# Minibinder design against a macro domain-containing protein

Target sequence: MELKEIKGDLIKLAKEGKFDVIAHGCNCQCMMGAGIAVLMRENFNAHKFELEHISHRADINKLGQIDFNTVNRQTGNVIRNWNSFEALYEGLIVVNAYTQFHGGANLDYEALQLCLRKMNAMFKGQRIGLPMIGCGIAGGDWNRVRHMIRQELVDCDVTIVIYNR

Starting binder sequence: MREERRAILERRVENLEAIFYLAANKAAREHREESGGDEEAVEEFAEIILAAMEIMREILYEIYEEILEELEEEERRR

Predicted complex (target, then binder):
Amino acid sequence: MELKEIKGDLIKLAKEGKFDVIAHGCNCQCMMGAGIAVLMRENFNAHKFELEHISHRADINKLGQIDFNTVNRQTGNVIRNWNSFEALYEGLIVVNAYTQFHGGANLDYEALQLCLRKMNAMFKGQRIGLPMIGCGIAGGDWNRVRHMIRQELVDCDVTIVIYNR
Amino acid sequence: MREERRAILERRVENLEAIFYLAANKAAREHREESGGDEEAVEEFAEIILAAMEIMREILYEIYEEILEELEEEERRR
């Protein structure tokens, strides 16, 4: 499968309806304090999903897992009634992929691979928008991450959105 | 039943529910585009999809309840 890479603004494109699912890398400390995680928190309330179910801060069992919820792509509000006209036409799935235990330049490549596999299984046939996940503040090597994305998201329509000021 | 096992089961049911939602969302968007956004066509299709989703939800949660009951019976037999 060919991996599409474009320059743009992931948040803007998601609000414009270009993607069904967007994702970003998260740490298991559940701290969205830097990089694209701030934008995901501010625009789509991504921080509201992190502590649901059997999870807590500093939970090693989150490593390699994903959390997600449906938000209104325009307002960022979590859609609680997914069986609704709003969810059907304004819904955007926002994914927290737990790709590192600690924040900073601490990307765990095995965890990233597991997250991508779960995303492929969950979101088959969907349009997925990704940043250069794991590569900015997280310190990952884009060539290695790009290769992994190509190998793992084989059943999804993936677009990499590279931030260009 | 341990709360951890219940939470894991609930998460799996929610994941299955999300899969059906994603399929419904895709169908609704494609139909909206094909119909040129005609308001009546969009509403009719959405009503059909939402009715199907409600039936799916009922079935999933019925299965969830049956699994929970079986786990509780196993616990009582120990």

All structures and outcomes here are computed predictions, and none has been tested experimentally.

## Round 1: A7L/N15Y/L50D

A7L/N15Y/L50D was predicted to destabilize the complex, and the starting design was kept. On the binder's first helix, A7 had touched target I54 and N15 target M122. On its second, L50 had rested against target N83, S84 and L88. The variant could not be placed reliably, so its contacts are unknown, but a charged aspartate probably suited the surface around L88 poorly.

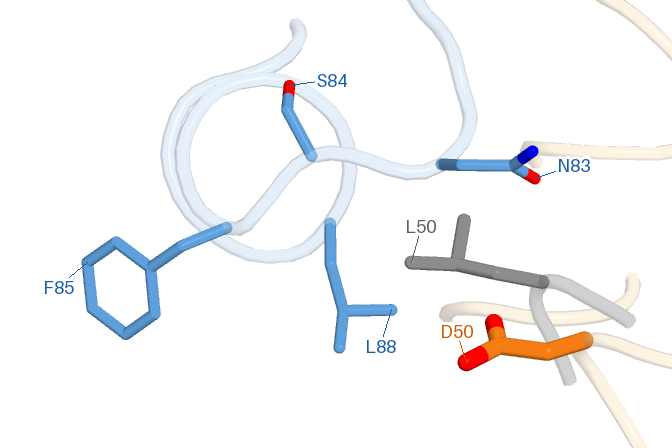
L50D is shown near target N83, S84, F85 and L88, with the old side chain gray, the new one orange and target residues blue. In every panel, a dashed line is a polar contact in that particular model; the text follows the consensus of the predictions, so the two can differ.

## Round 2: N25M

Predicted binding after N25M was better than that of the starting design, and the swap was carried forward. In the first helix, asparagine had hydrogen-bonded to the backbone of target L88, whereas methionine lay against target D20. Binder L22 gained contacts with target M122 and Q126, and binder K26 with target G125. A longer, flexible side chain may have seated this stretch better, outweighing losses that included the salt bridge from binder R11 to target D67.

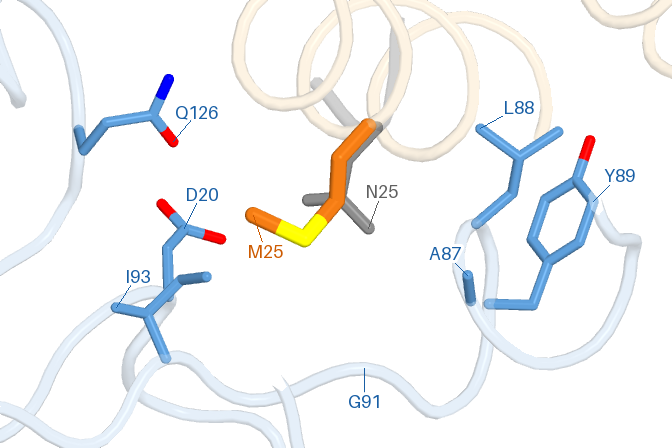
N25M is shown with target D20, A87, L88, Y89, G91, I93 and Q126.

## Round 3: R6K/A28L

Modelled binding by the R6K/A28L variant trailed that of the best design so far, and both swaps were dropped. Binder position 6 had no lasting target contact in either form. Binder A28 had fitted against target L88 and Y89, but leucine retained only Y89, and binder R32 and V42 lost that tyrosine. The added bulk may have pushed the surfaces apart.

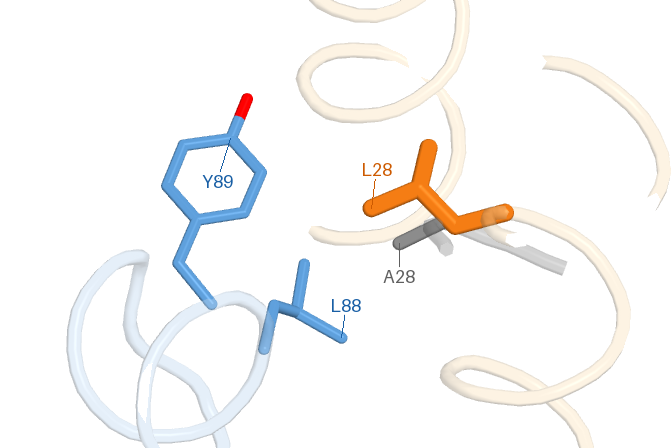
A28L is shown beside target L88 and Y89.

## Round 4: E17D/A28R

The change to E17D/A28R made the binder's predicted hold on the target much looser, and it was discarded. Binder E17 had leaned on target W82, and binder A28 on target L88 and Y89. No trustworthy arrangement emerged for the variant. Aspartate has less reach than glutamate, and arginine brought bulk and charge to a largely nonpolar site, so either could have contributed.

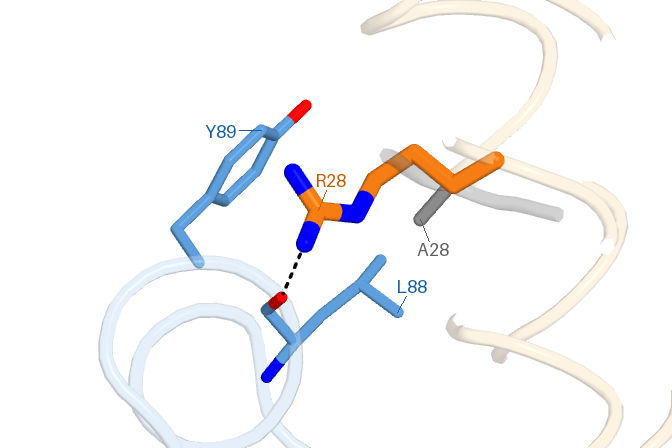
A28R is shown beside target L88 and Y89.

## Round 5: E14K/Y21L/R57K

With E14K/Y21L/R57K, predicted binding got better, and this became the best design so far. Binder E14 had only grazed target H53. Lysine instead formed a salt bridge with target D67, lay against target F68 and hydrogen-bonded to its backbone, a plausible benefit of reversing the charge near an aspartate.

Binder L21 kept the tyrosine's contacts with target T70, W82 and A87, but lost target I93 and the hydrogen bond to the A87 backbone. On the second helix, K57 reached target W82, where arginine had made no persistent contact. Binder E17 and F20 also gained interactions with W82, while binder M25 left target D20. No swap could be credited alone.

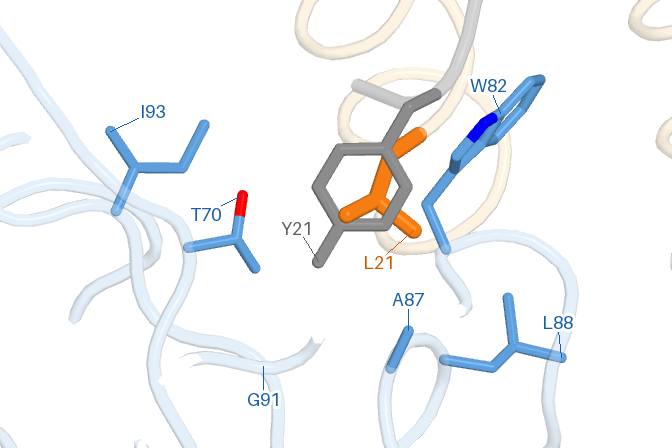
Y21L is shown with target T70, W82, A87, L88, G91 and I93.

## Round 6: M25L/M53F/E54Q

M25L/M53F/E54Q greatly destabilized the modelled complex and was not kept. Binder M25 had by then settled against target L88 and G91. On the second helix, M53 had touched target W82 and N83, and E54 had hydrogen-bonded to N83. The variant's position was too uncertain to interpret, though branched leucine and bulky phenylalanine may have fitted less readily than flexible methionines.

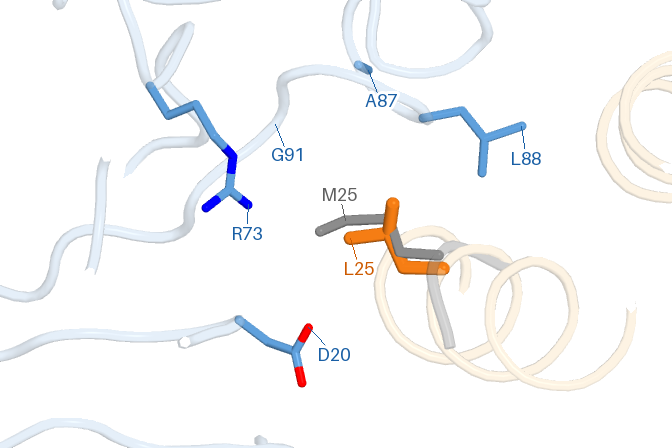
M25L is shown with target D20, R73, A87, L88 and G91.

## Round 7: E10K

Computed binding after E10K was on par with that of the best design so far, which stayed in place. Neither side chain engaged the target consistently from this early part of the first helix, which probably explains why the charge reversal mattered little.

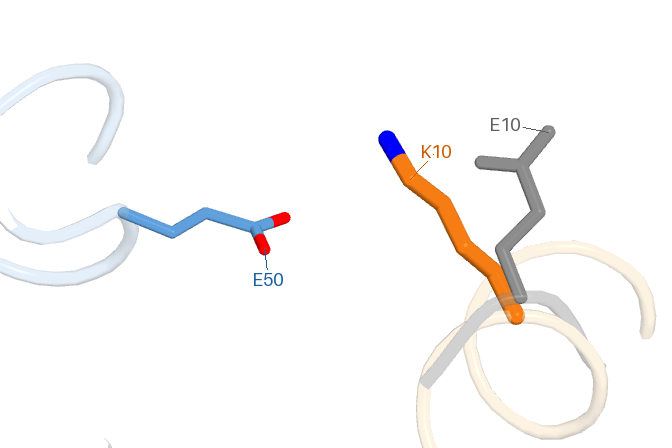
E10K is shown with target E50.

## Round 8: A24P/A28F/R32V

Predicted binding by the A24P/A28F/R32V variant fell far behind the best design so far, and it was set aside. Binder position 24 still only brushed target L88, F28 kept alanine's contacts with target L88 and Y89, and V32 lost arginine's faint touch on Y89. Further away, binder K14 lost target D67 and F68, although binder K57 gained a hydrogen bond to target N81. Proline may have distorted the first helix, or phenylalanine may have displaced it.

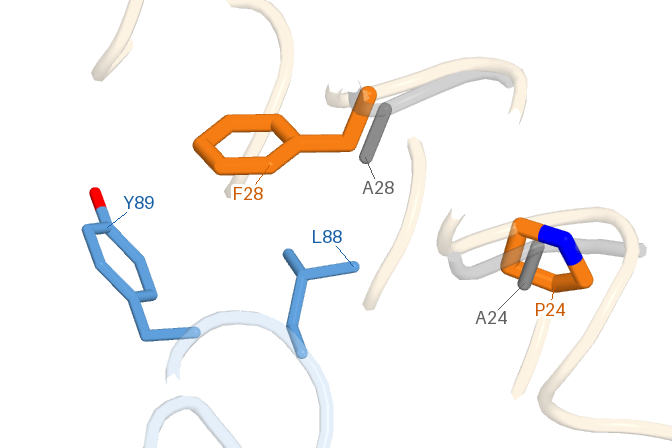
A28F and A24P are shown beside target L88 and Y89.

## Round 9: L21R

Changing binder L21 alone, in L21R, left the predicted hold much looser, so leucine stayed. It had nestled against target T70, W82 and A87, while arginine reached only W82. Binder K14, F20 and L22 also lost packing on target F68, W82 and V21, respectively. Since both tyrosine and leucine had been accommodated, the likely problem was a charge in a mostly nonpolar site.

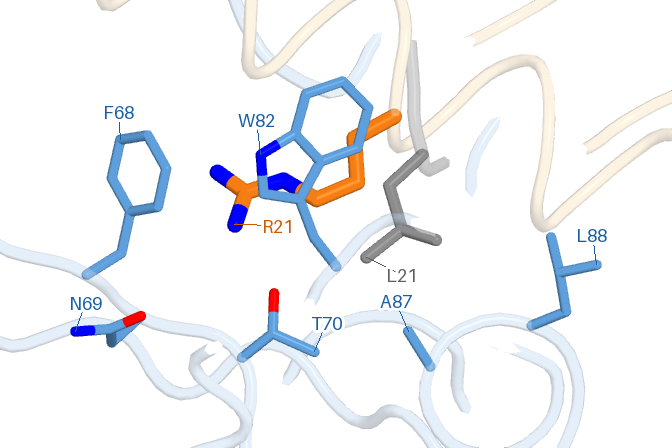
L21R is shown with target F68, N69, T70, W82, A87 and L88.

## Round 10: E4T/F20I

When it came to E4T/F20I, modelled binding improved, and both swaps were carried forward. Binder position 4, in a loop, made no stable target contact before or after. Binder I20 rested on target W82 as phenylalanine had, while binder L21 lost that contact. The contacts did not explain the gain.

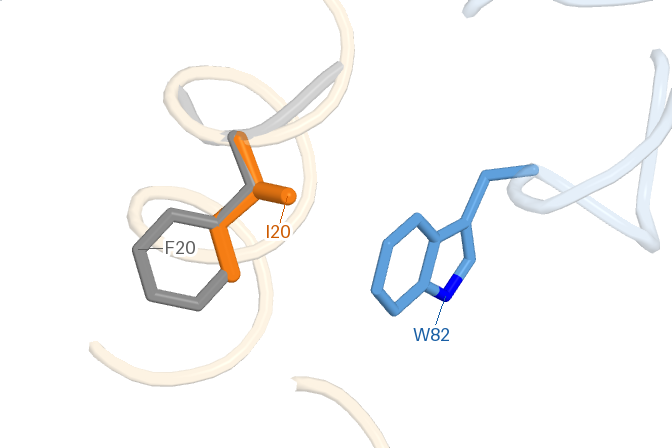
F20I is shown beside target W82.

## Round 11: L22F/L50A

L22F/L50A was predicted to destabilize the complex severely and was dropped. Binder L22 had sat among target V21, I93, F123 and Q126. Phenylalanine traded V21 and Q126 for target F68 and M122, and binder K14 lost its interactions with target D67 and F68. Binder A50 kept target N83 but gave up leucine's contacts with S84, F85 and L88. The ring may have shifted the first helix while alanine left the second underpacked.

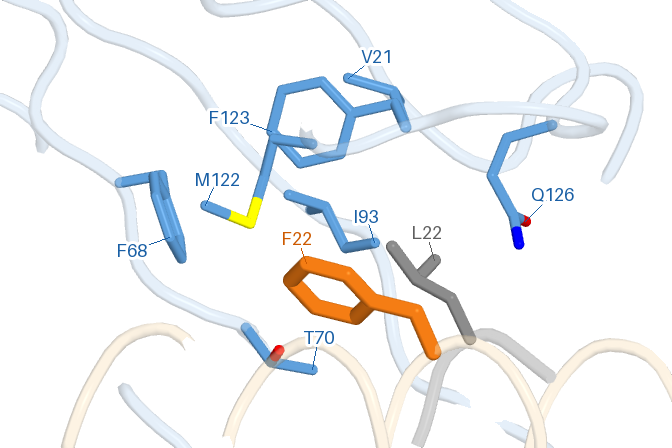
L22F is shown with target V21, F68, T70, I93, M122, F123 and Q126.

## Round 12: I19A/L22M/M53A

Expected binding after I19A/L22M/M53A was far worse than that of the best design so far, and none of the swaps was kept. The binder's new alanines scarcely reached their partners, target M122 for position 19 and target W82 and N83 for position 53. Binder M22 exchanged target V21 for M122, binder M25 lost target G91, and binder K26 lost its hydrogen bond to the target G125 backbone. Reduced nonpolar packing was a plausible cause.

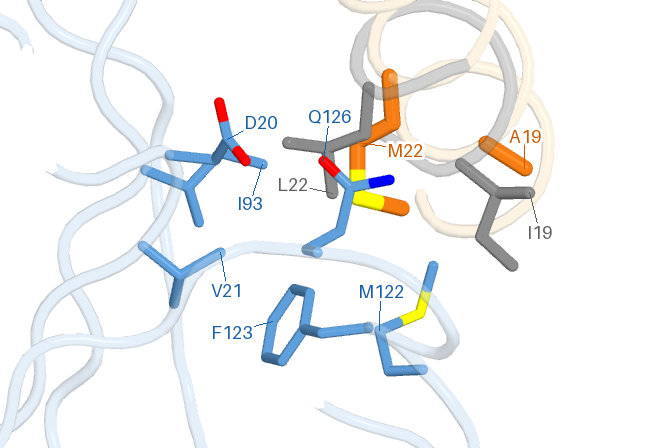
L22M and I19A are shown with target D20, V21, I93, M122, F123 and Q126.

## Round 13: K14T/L22S/M25L

Computed binding by the K14T/L22S/M25L variant lagged far behind the best design so far, and it was discarded. No dependable placement was found. Threonine could not have reproduced binder K14's salt bridge to target D67, and small, polar serine probably could not fill binder L22's site by target I93 and F123. Leucine again replaced the methionine that had touched target L88 and G91, but its own effect remained unresolved.

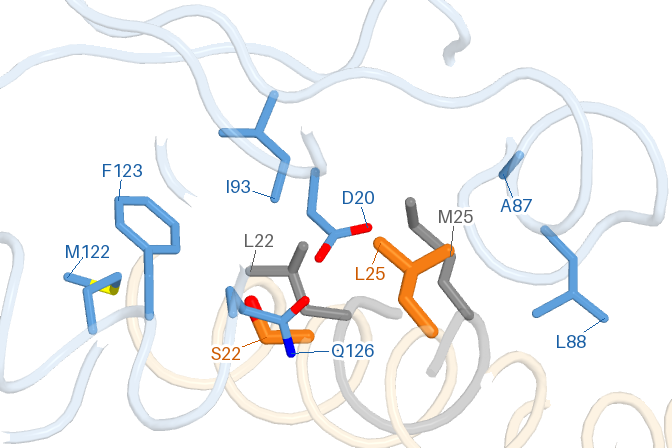
L22S and M25L are shown with target D20, A87, L88, I93, M122, F123 and Q126.

## Round 14: V13K/E43M

The change to V13K/E43M left the predicted hold about the same, and it was not adopted. Binder position 13 made no regular target contact either way. On the second helix, M43 reached target F85, which glutamate had not, but the added nonpolar contact brought no evident benefit.

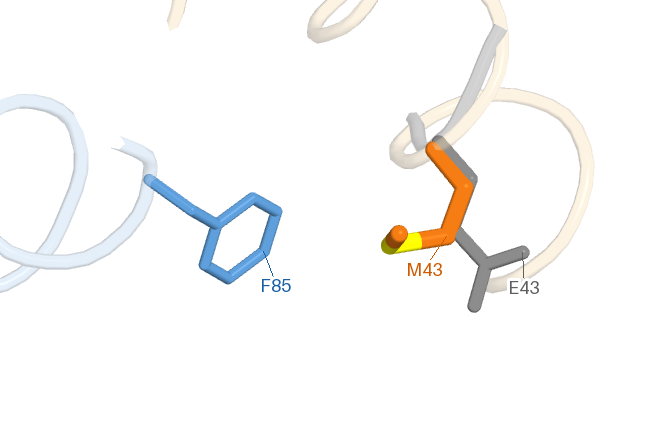
E43M is shown beside target F85.

## Round 15: R29H/K57R

With R29H/K57R, predicted binding got worse, so neither swap was kept. Binder R29 had formed a salt bridge with target D20 while lying against the like-charged target R127. Histidine replaced these with a hydrogen bond to the target L88 backbone. Binder position 57 touched target W82 with either side chain, making the lost salt bridge the likelier explanation.

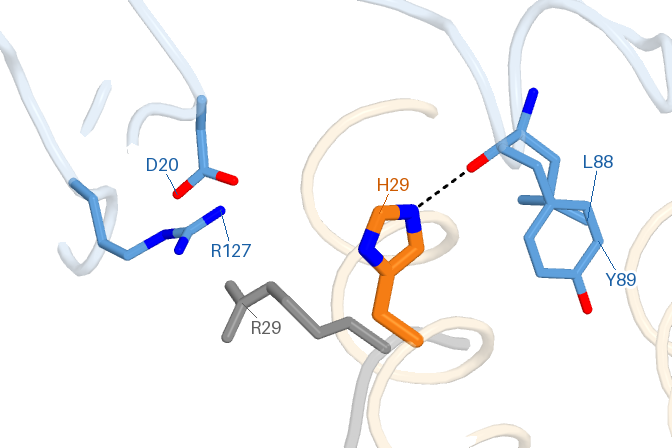
R29H is shown with target D20, L88, Y89 and R127.

## The overall best design

Final binder sequence: MRETRRAILERRVKNLEAIILLAAMKAAREHREESGGDEEAVEEFAEIILAAMEIMKEILYEIYEEILEELEEEERRR

This design, from round 10, carried E4T/E14K/F20I/Y21L/N25M/R57K. Its predicted binding was far better than the starting design's, and its interface was modelled with confidence.

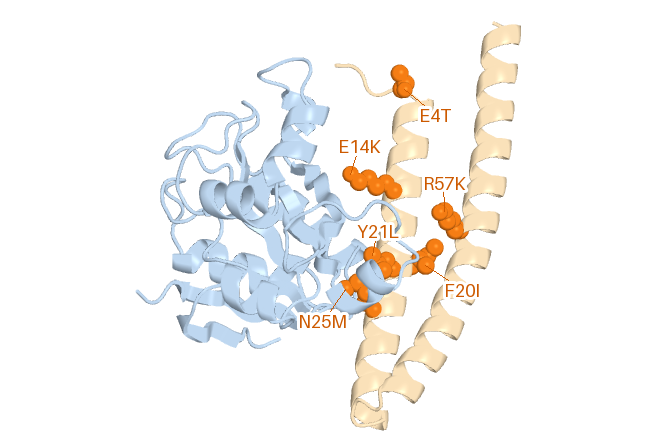
The whole final complex is shown with the target pale blue, the binder pale orange and side chains that differ from the start as orange spheres.

## What this target wants from a binder

The predictions favored a nonpolar core on the binder's first helix: L21 against target T70 and A87, L22 against target V21, I93 and F123, and flexible M25 against target L88 and G91. Positive charges flanked it, with binder K14 pairing with target D67 and binder R29 with target D20.

They also favored small A28 facing target L88 and Y89, and substantial nonpolar side chains at binder 19 (target M122), 50 (target F85 and L88) and 53 (target W82). Binder E17, I20 and K57 further surrounded W82, and binder E54 hydrogen-bonded to target N83.

The clearest thing to avoid was arginine at binder position 21. Bulk at 28, proline at 24, replacement of L22 or M25, and alanine at 19, 50 or 53 also accompanied poorer predictions, though only in combination with other swaps.